# Mutating a minibinder against an N-acetyltransferase

The target is an N-acetyltransferase from Phyllobacteriaceae.

Target sequence: MKLRPATAEDARLLFDWRNEPLTRAMSVSTEPVTWEAHLQWLSARLARPEPGLYICEDNGSARGMVRIDDDQISYSIDLNFRGKGAATRMLMLARHHFGPKRARIKRSNEASAKAAMKAGHTVEYIKD

Starting binder, 87 residues: NPPGGEHVSAKELFKRSKEAKKRYMLDPDKAFRKKVRKISKKYGKILKKYAKKGKDIKAAEAYLEFLAELRKAKRKAEKLRAAAGLQ

In silico complex, binder last:
């Protein structure tokens, strides 16, 4: 399992992950994003000197993403690869590379909160 | 995973495309630099047009295509160098 910088080639993958219904329900914003809004967002991110956007790969396949915004971490795991400590392992890897971060997590999302705390990040609960 | 709310102008993307070209031109591989120049000329022209017209969304699409083409060219150059070293 490794983190690599996201690239423009990840545009569709990141779009599909962001719009997956369960991921949306657990996100701060629950609304789907249009392809055009996604392209704007991704272009702005990748144009930064330090984009702070990473793909987690395992056995040559993309499994999730990590986004670093100063002291904050956001993440998601592809639905097909959730479980067996996958989120915890990815967040431990992120802690190794970037240090401990603050994760804003809905209170109902206990699995996400447990994974972030187990990986050594701070959890800030937000309202469902 | 908050939604995207960032906005980037076509003018900024055109500027950033020049910076990306500079970084890729640091590669000592002459054949690769020639490909970088060709790719950068094509997309620089497109992005300059969109910057003049304020077409921010079209510029975003073109910028992502530009970055993808540069990375594809770099992977091909690395593959060719690896193959040449397998004598």
């Amino acid at each position: 399992m490794k983190l690599r910088p996201a690239t423009a080639e990840d545009a569709r993958l990141l779009f599909d992950w962001r719009n997956e219904p369960l991921t949306r329900a657990m996100s701060v914003s629950t609304e789907p994003v249009t392809w055009e809004a996604h392209l704007q967002w991704l272009s702005a991110r990748l144009a930064r000197p330090e984009p702070g956007l990473y793909i987690c790969e395992d056995n040559g396949s993309a499994r999730g993403m990590v986004r670093i915004d100063d002291d904050q971490i956001s993440y998601s795991i592809d639905l097909n690869f959730r479980g067996k400590g996958a989120a915890t392992r990815m967040l431990m890897l992120a802690r190794h590379h970037f240090g401990p971060k603050r994760a804003r997590i809905k209170r109902s999302n206990e699995a996400s909160a447990k994974a972030a705390m187990k990986a050594g990040h701070t959890v800030e609960y937000i309202k469902d | 995973n908050p939604p995207g709310g960032e906005h980037v102008s076509a003018k900024e993307l055109f500027k950033r495309s020049k910076e990306a070209k500079k970084r890729y031109m640091l590669d000592p591989d002459k054949a690769f630099r020639k490909k970088v120049r060709k790719i950068s000329k094509k997309y620089g022209k497109i992005l300059k047009k969109y910057a003049k017209k304020g077409k921010d969304i079209k510029a975003a699409e073109a910028y992502l295509e530009f970055l993808a083409e540069l990375r594809k060219a770099k992977r091909k150059a690395e593959k060719l160098r690896a193959a040449a070293g397998l004598q």

Every structure and every effect on binding described here comes from computation, not from an experiment.

## 1. P2N

Is P2N predicted to help, hurt or make no difference?

Result: It hurts. P2, in the binder's N-terminal loop, only grazes target R18 and R67. The mutant has no reliable bound model, so contacts cannot explain the drop. Asparagine may loosen a loop that proline restrains. The starting sequence remains the working design.

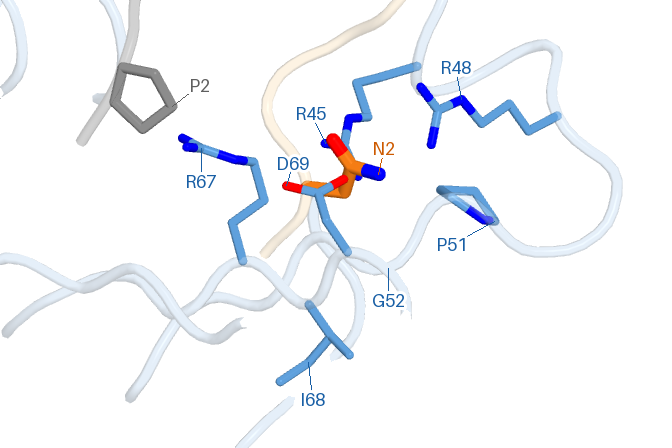
P2N overlaid on the earlier pose, with the old side chain gray, the new one orange and target residues, including R48, R67 and D69, blue. In every panel, a dashed line is a polar contact in that particular model; the text counts only contacts that most of the models share.

## 2. E61Q/L64F

Does E61Q/L64F weaken or strengthen predicted binding?

Result: It weakens it. In the binder's third helix, E61 rests against target L39, while L64 nestles among target A8, L39 and L42. The mutant cannot be placed with confidence. Phenylalanine may fit that hydrophobic patch poorly, but the lost charge at 61 could also matter.

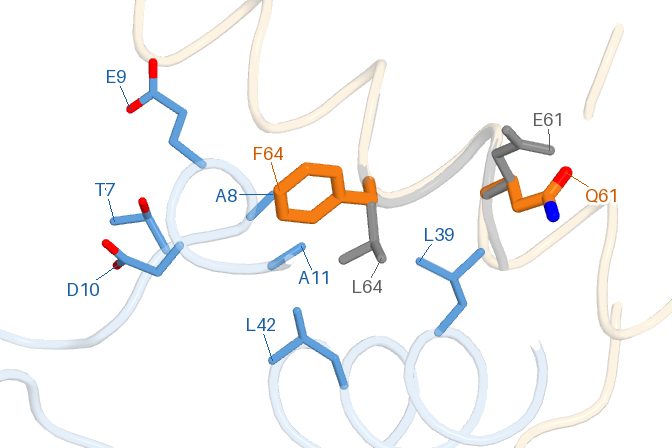
E61Q/L64F overlaid on the earlier pose, near target A8, E9, L39 and L42.

## 3. P2E/V8T

Does P2E/V8T affect how the binder binds?

Result: It seems to: modelled binding weakens. Binder V8 lies against target S43 and A44 and hydrogen-bonds to Q40 through the backbone. Threonine has a similar shape but trades a methyl for a hydroxyl, which may suit this spot less. With P2 also replaced and no dependable pose, the cause stays open.

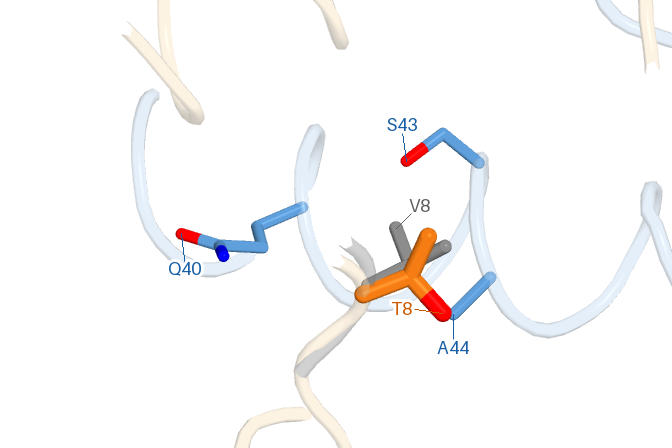
V8T beside target Q40, S43 and A44.

## 4. L64Y

Can L64Y out-bind the working design in the prediction?

Result: No, it falls short. Leucine's fit against target A8, L39 and L42 gives way to an uncertain binding mode. This time position 64 changes alone, which suggests that the patch takes a bulky, flat ring less readily than a branched aliphatic side chain.

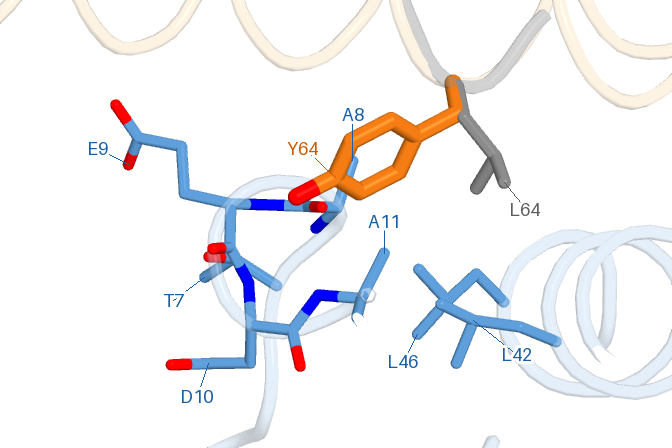
L64Y overlaid on the earlier pose, near target A8, L42 and L46.

## 5. L13H

Is L13H expected to make this a better binder?

Result: No, a worse one. L13 reaches from the binder's first helix to target S43. The histidine mutant yields no trustworthy complex to inspect, but a more polar ring may be a poor substitute for leucine's nonpolar packing.

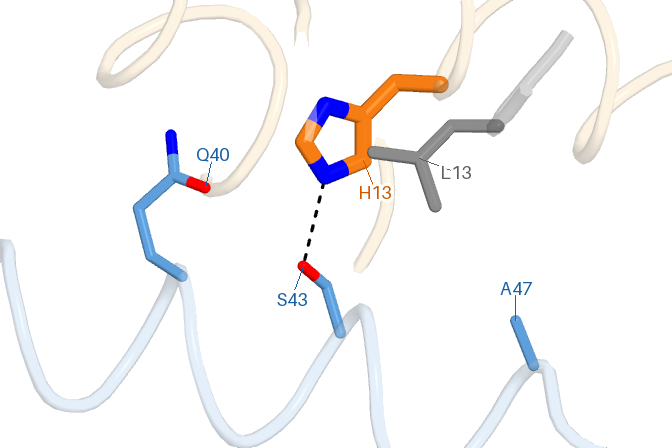
L13H beside target Q40, S43 and A47.

## 6. V8I

If we swap in V8I, is the binder predicted to hold on any differently?

Result: Yes, it holds on far better. Isoleucine adds one carbon to this loop residue and keeps valine's branch next to the backbone. It retains the backbone hydrogen bond to target Q40 and the contact with A44, though not the one with S43.

The third helix adjusts too: binder A60 trades a backbone hydrogen bond to target S43 for packing against L39, and binder L64 picks up S43. The gain may therefore come from better seating along the target helix. V8I joins the working design.

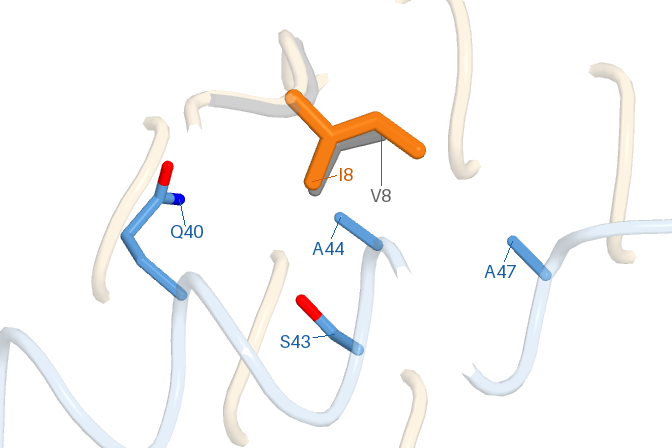
V8I beside target Q40, S43, A44 and A47.

## 7. E6K/I8L

How does E6K/I8L rate in the prediction: helpful, harmful or neutral?

Result: Very harmful. In the binder's loop, E6 touches target W41 and forms a salt bridge with R48. Lysine, positive like R48, loses both and merely brushes A44. L8 still meets target A44 but lacks the backbone bond to Q40, and binder A60 leaves target L39. The charge reversal, the shifted branch point or both could be responsible.

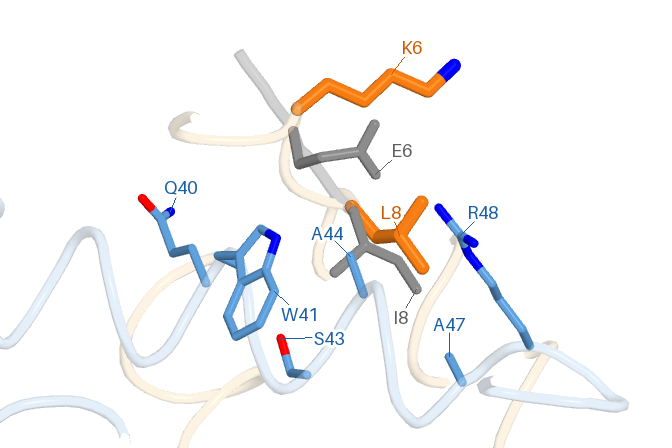
E6K/I8L near target Q40, W41, A44 and R48.

## 8. R71E/K72R

Does R71E/K72R strengthen or weaken computed binding?

Result: It strengthens it. In the working design's third helix, R71 lies against target T7 and pairs with E9, while K72 has no consistent partner. Afterwards, E71 only skims those two residues and R72 takes over the salt bridge to E9. The bridge may be better placed from 72, but neither mutation is tested alone. Both are carried forward.

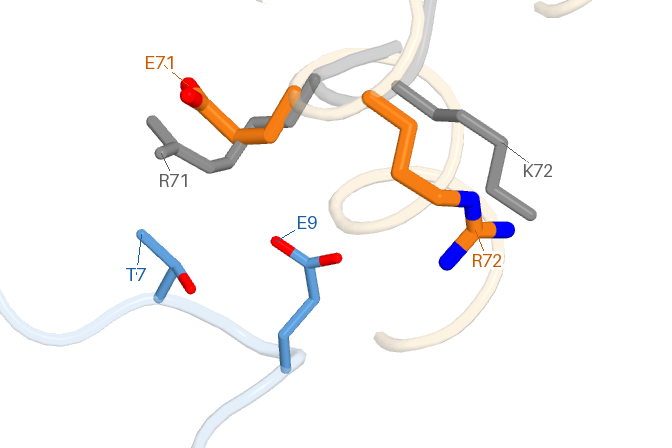
R71E/K72R beside target T7 and E9.

## 9. R16A

Does R16A have any effect on binding?

Result: Apparently so: predicted binding improves. R16, in the binder's first helix, leans on target A47 and hydrogen-bonds to its backbone. Alanine keeps only the packing, and binder R72 also loses its bridge to target E9. These losses do not explain the gain, though a short side chain may be cheaper to hold in place than a long, flexible one. R16A enters the working design.

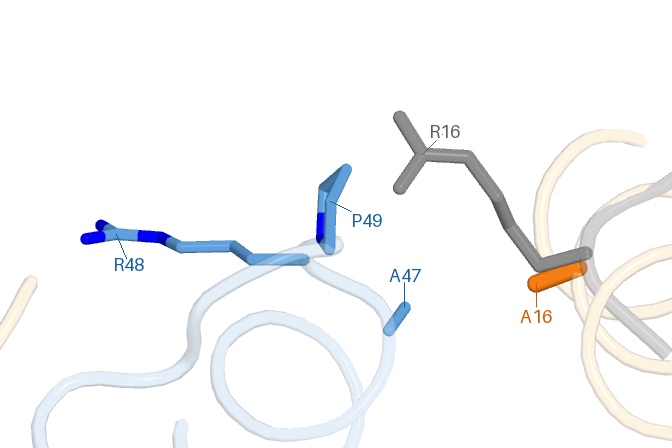
R16A beside target A47, R48 and P49.

## 10. G4N/A60L

With G4N/A60L swapped in, does the modelled grip change?

Result: Yes, it loosens greatly. Binder G4, in the loop, hardly reaches target W41, while A60 in the third helix sits against target L39. No convincing pose emerges for the mutant. Leucine may be too large for the gap between the helices, or the loop may need glycine's flexibility.

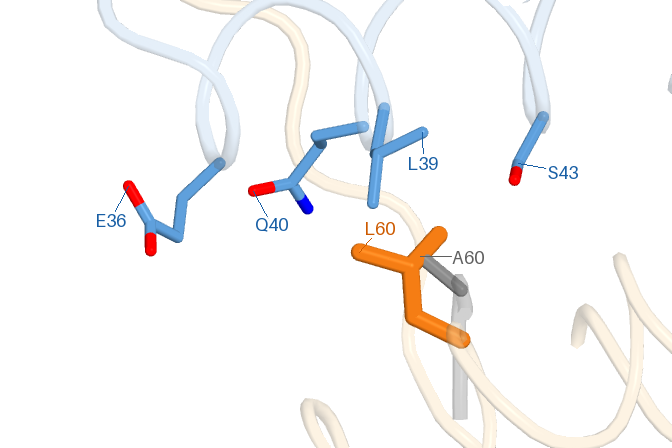
A60L among target E36, L39, Q40 and S43.

## 11. L64A

Can L64A beat the working design on predicted binding?

Result: No, it falls far short. Binder L64 now contacts target A8, L39, L42 and S43, and with alanine the placement becomes unreliable. A lone methyl probably leaves the patch unfilled. Together with the aromatic mutants, this points to a need for leucine's size and shape.

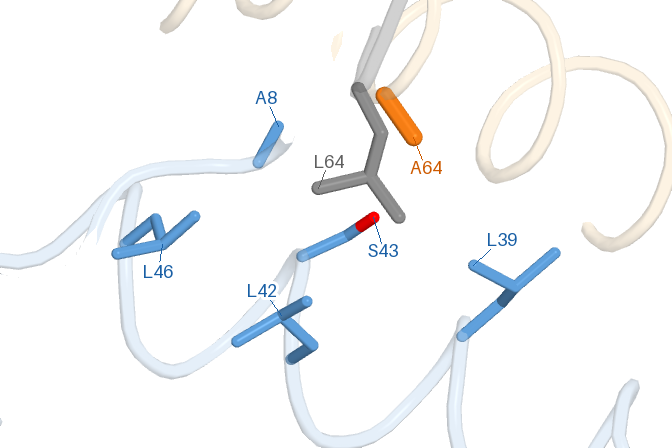
L64A among target A8, L39, L42, S43 and L46.

## 12. N1V

Does N1V make for a better binder in the model?

Result: No, it is about the same. N1, at the tip of the binder's loop, rests on target V28. Valine instead makes glancing contact with target W41 and D69, so the V28 contact seems to matter little. The working design keeps N1.

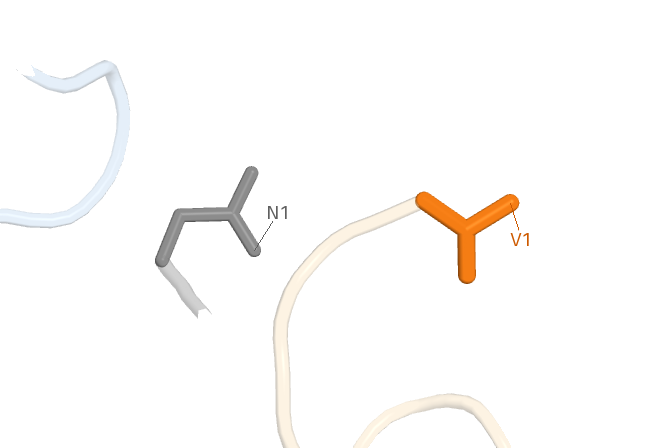
N1V with the old binder overlaid on the new pose, and no target residue near enough to draw.

## 13. L13Q/R75Q

Is L13Q/R75Q computed to help, hurt or be neutral?

Result: It hurts a great deal. Binder Q13 replaces leucine's packing on target S43 with a hydrogen bond, while Q75, in the third helix, loses arginine's salt bridge to target E9. Binder P3 and A60 also stop packing against target W41 and L39, respectively.

Binder R72 regains its bridge to E9 and N1 meets target R18, but these do not compensate. Lost nonpolar packing and the missing charge at 75 are both plausible causes.

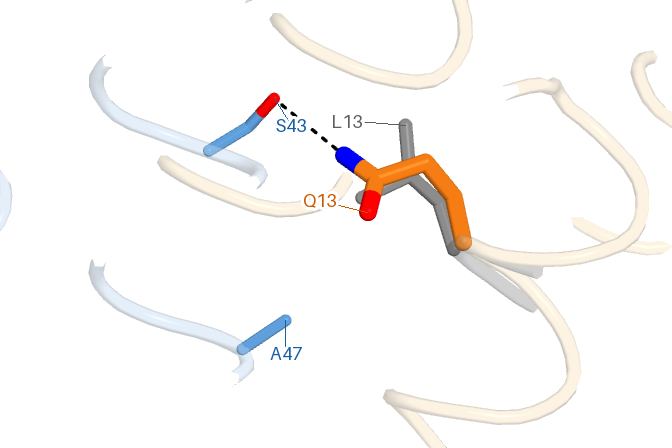
L13Q beside target S43 and A47.

## 14. Y63W

Does Y63W weaken or strengthen the predicted interaction?

Result: Neither; it holds roughly steady. Y63, in the binder's third helix, covers target S43 and A47. Tryptophan does the same and adds a hydrogen bond to the S43 backbone. Binder I8 and A60 gain contact with S43 as L64 loses it. The position seems to accept either ring, and Y63 stays.

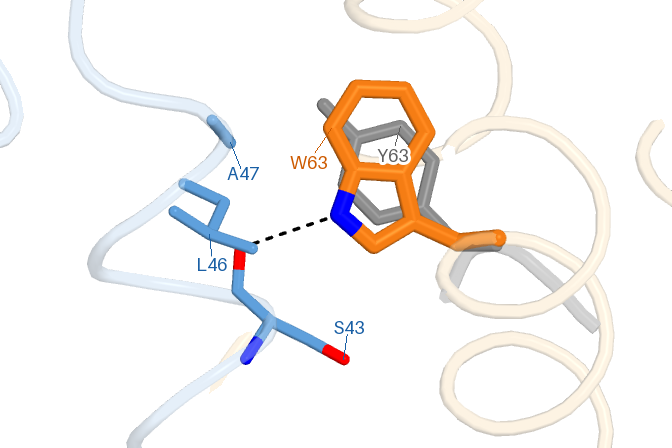
Y63W beside target S43, L46 and A47.

## 15. P3M

Does P3M affect modelled binding?

Result: It doesn't appear to. Binder P3 sits against target W41 and makes a backbone hydrogen bond to it. Methionine keeps the packing, drops the bond and extends from the loop to target R18, perhaps an even trade. The working design retains P3.

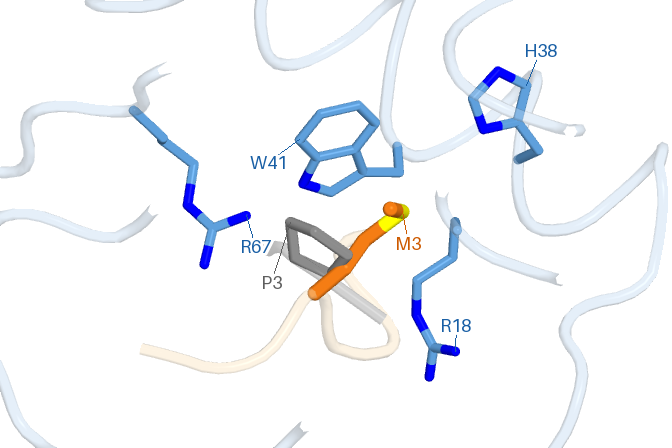
P3M among target R18, H38, W41 and R67.

## 16. P2M

If we swap in P2M, is the binder expected to hold on any differently?

Result: Not really; it is much as before. Binder P2 just brushes target R18, and methionine finds no lasting partner. Binder I8 gains target S43, while P3 stops packing against W41. Position 2 seems to offer little direct contact, which leaves unexplained why methionine is tolerated here and asparagine is not in the starting design. P2 stays.

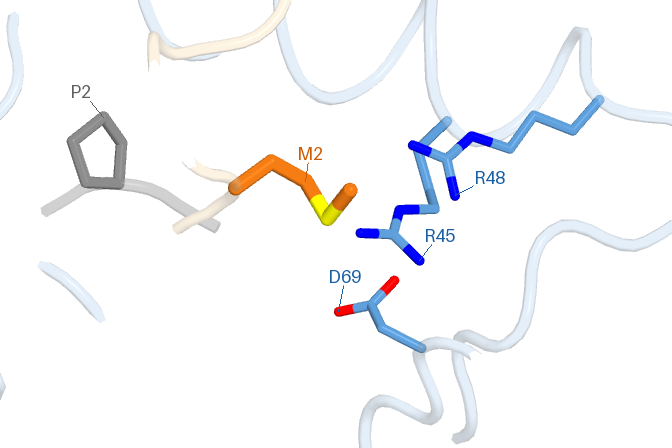
P2M with the old binder overlaid on the new pose, near target R45, R48 and D69.

## The final design

The best design in the series carries V8I/R16A/R71E/K72R. It is predicted to bind far better than the start, and its interface is modelled with confidence.

Final sequence: NPPGGEHISAKELFKASKEAKKRYMLDPDKAFRKKVRKISKKYGKILKKYAKKGKDIKAAEAYLEFLAELERAKRKAEKLRAAAGLQ

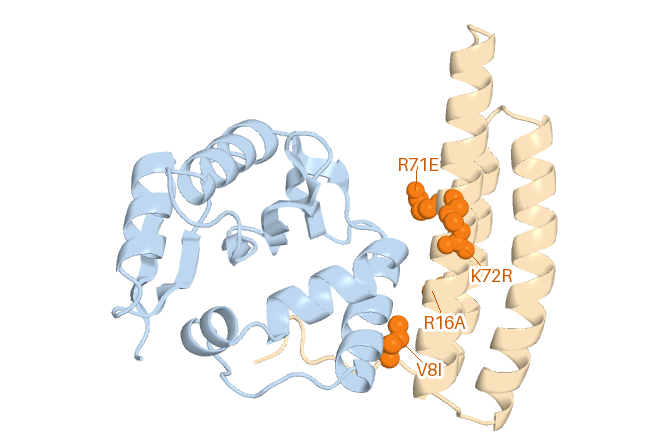
The final complex, with the target pale blue, the binder pale orange and the side chains that differ from the start as orange spheres.

## What this target wants

The predictions favor a binder that fits closely along the target helix from E36 to A47, mostly through nonpolar side chains. Binder position 64 does best with leucine, against target A8, L39, L42 and S43. Position 8 favors isoleucine, which meets target A44 and keeps the backbone bond to Q40. Around them, the preferred binder has leucine at 13, alanine at 16, probably a small residue at 60, and tyrosine or tryptophan at 63. Binder H7, I57 and L67 also contact this helix but are untested.

Two salt bridges flank that core: binder E6 with target R48, and binder R75 with target E9. Both look worth keeping, although each is removed only alongside another mutation. Binder E71 and R72 are favored as a pair.

The predictions argue against alanine or an aromatic ring at 64, polar residues at 13 and, less certainly, bulk at 60. The binder's first three positions tolerate the nonpolar replacements tried, but asparagine at 2 is best avoided.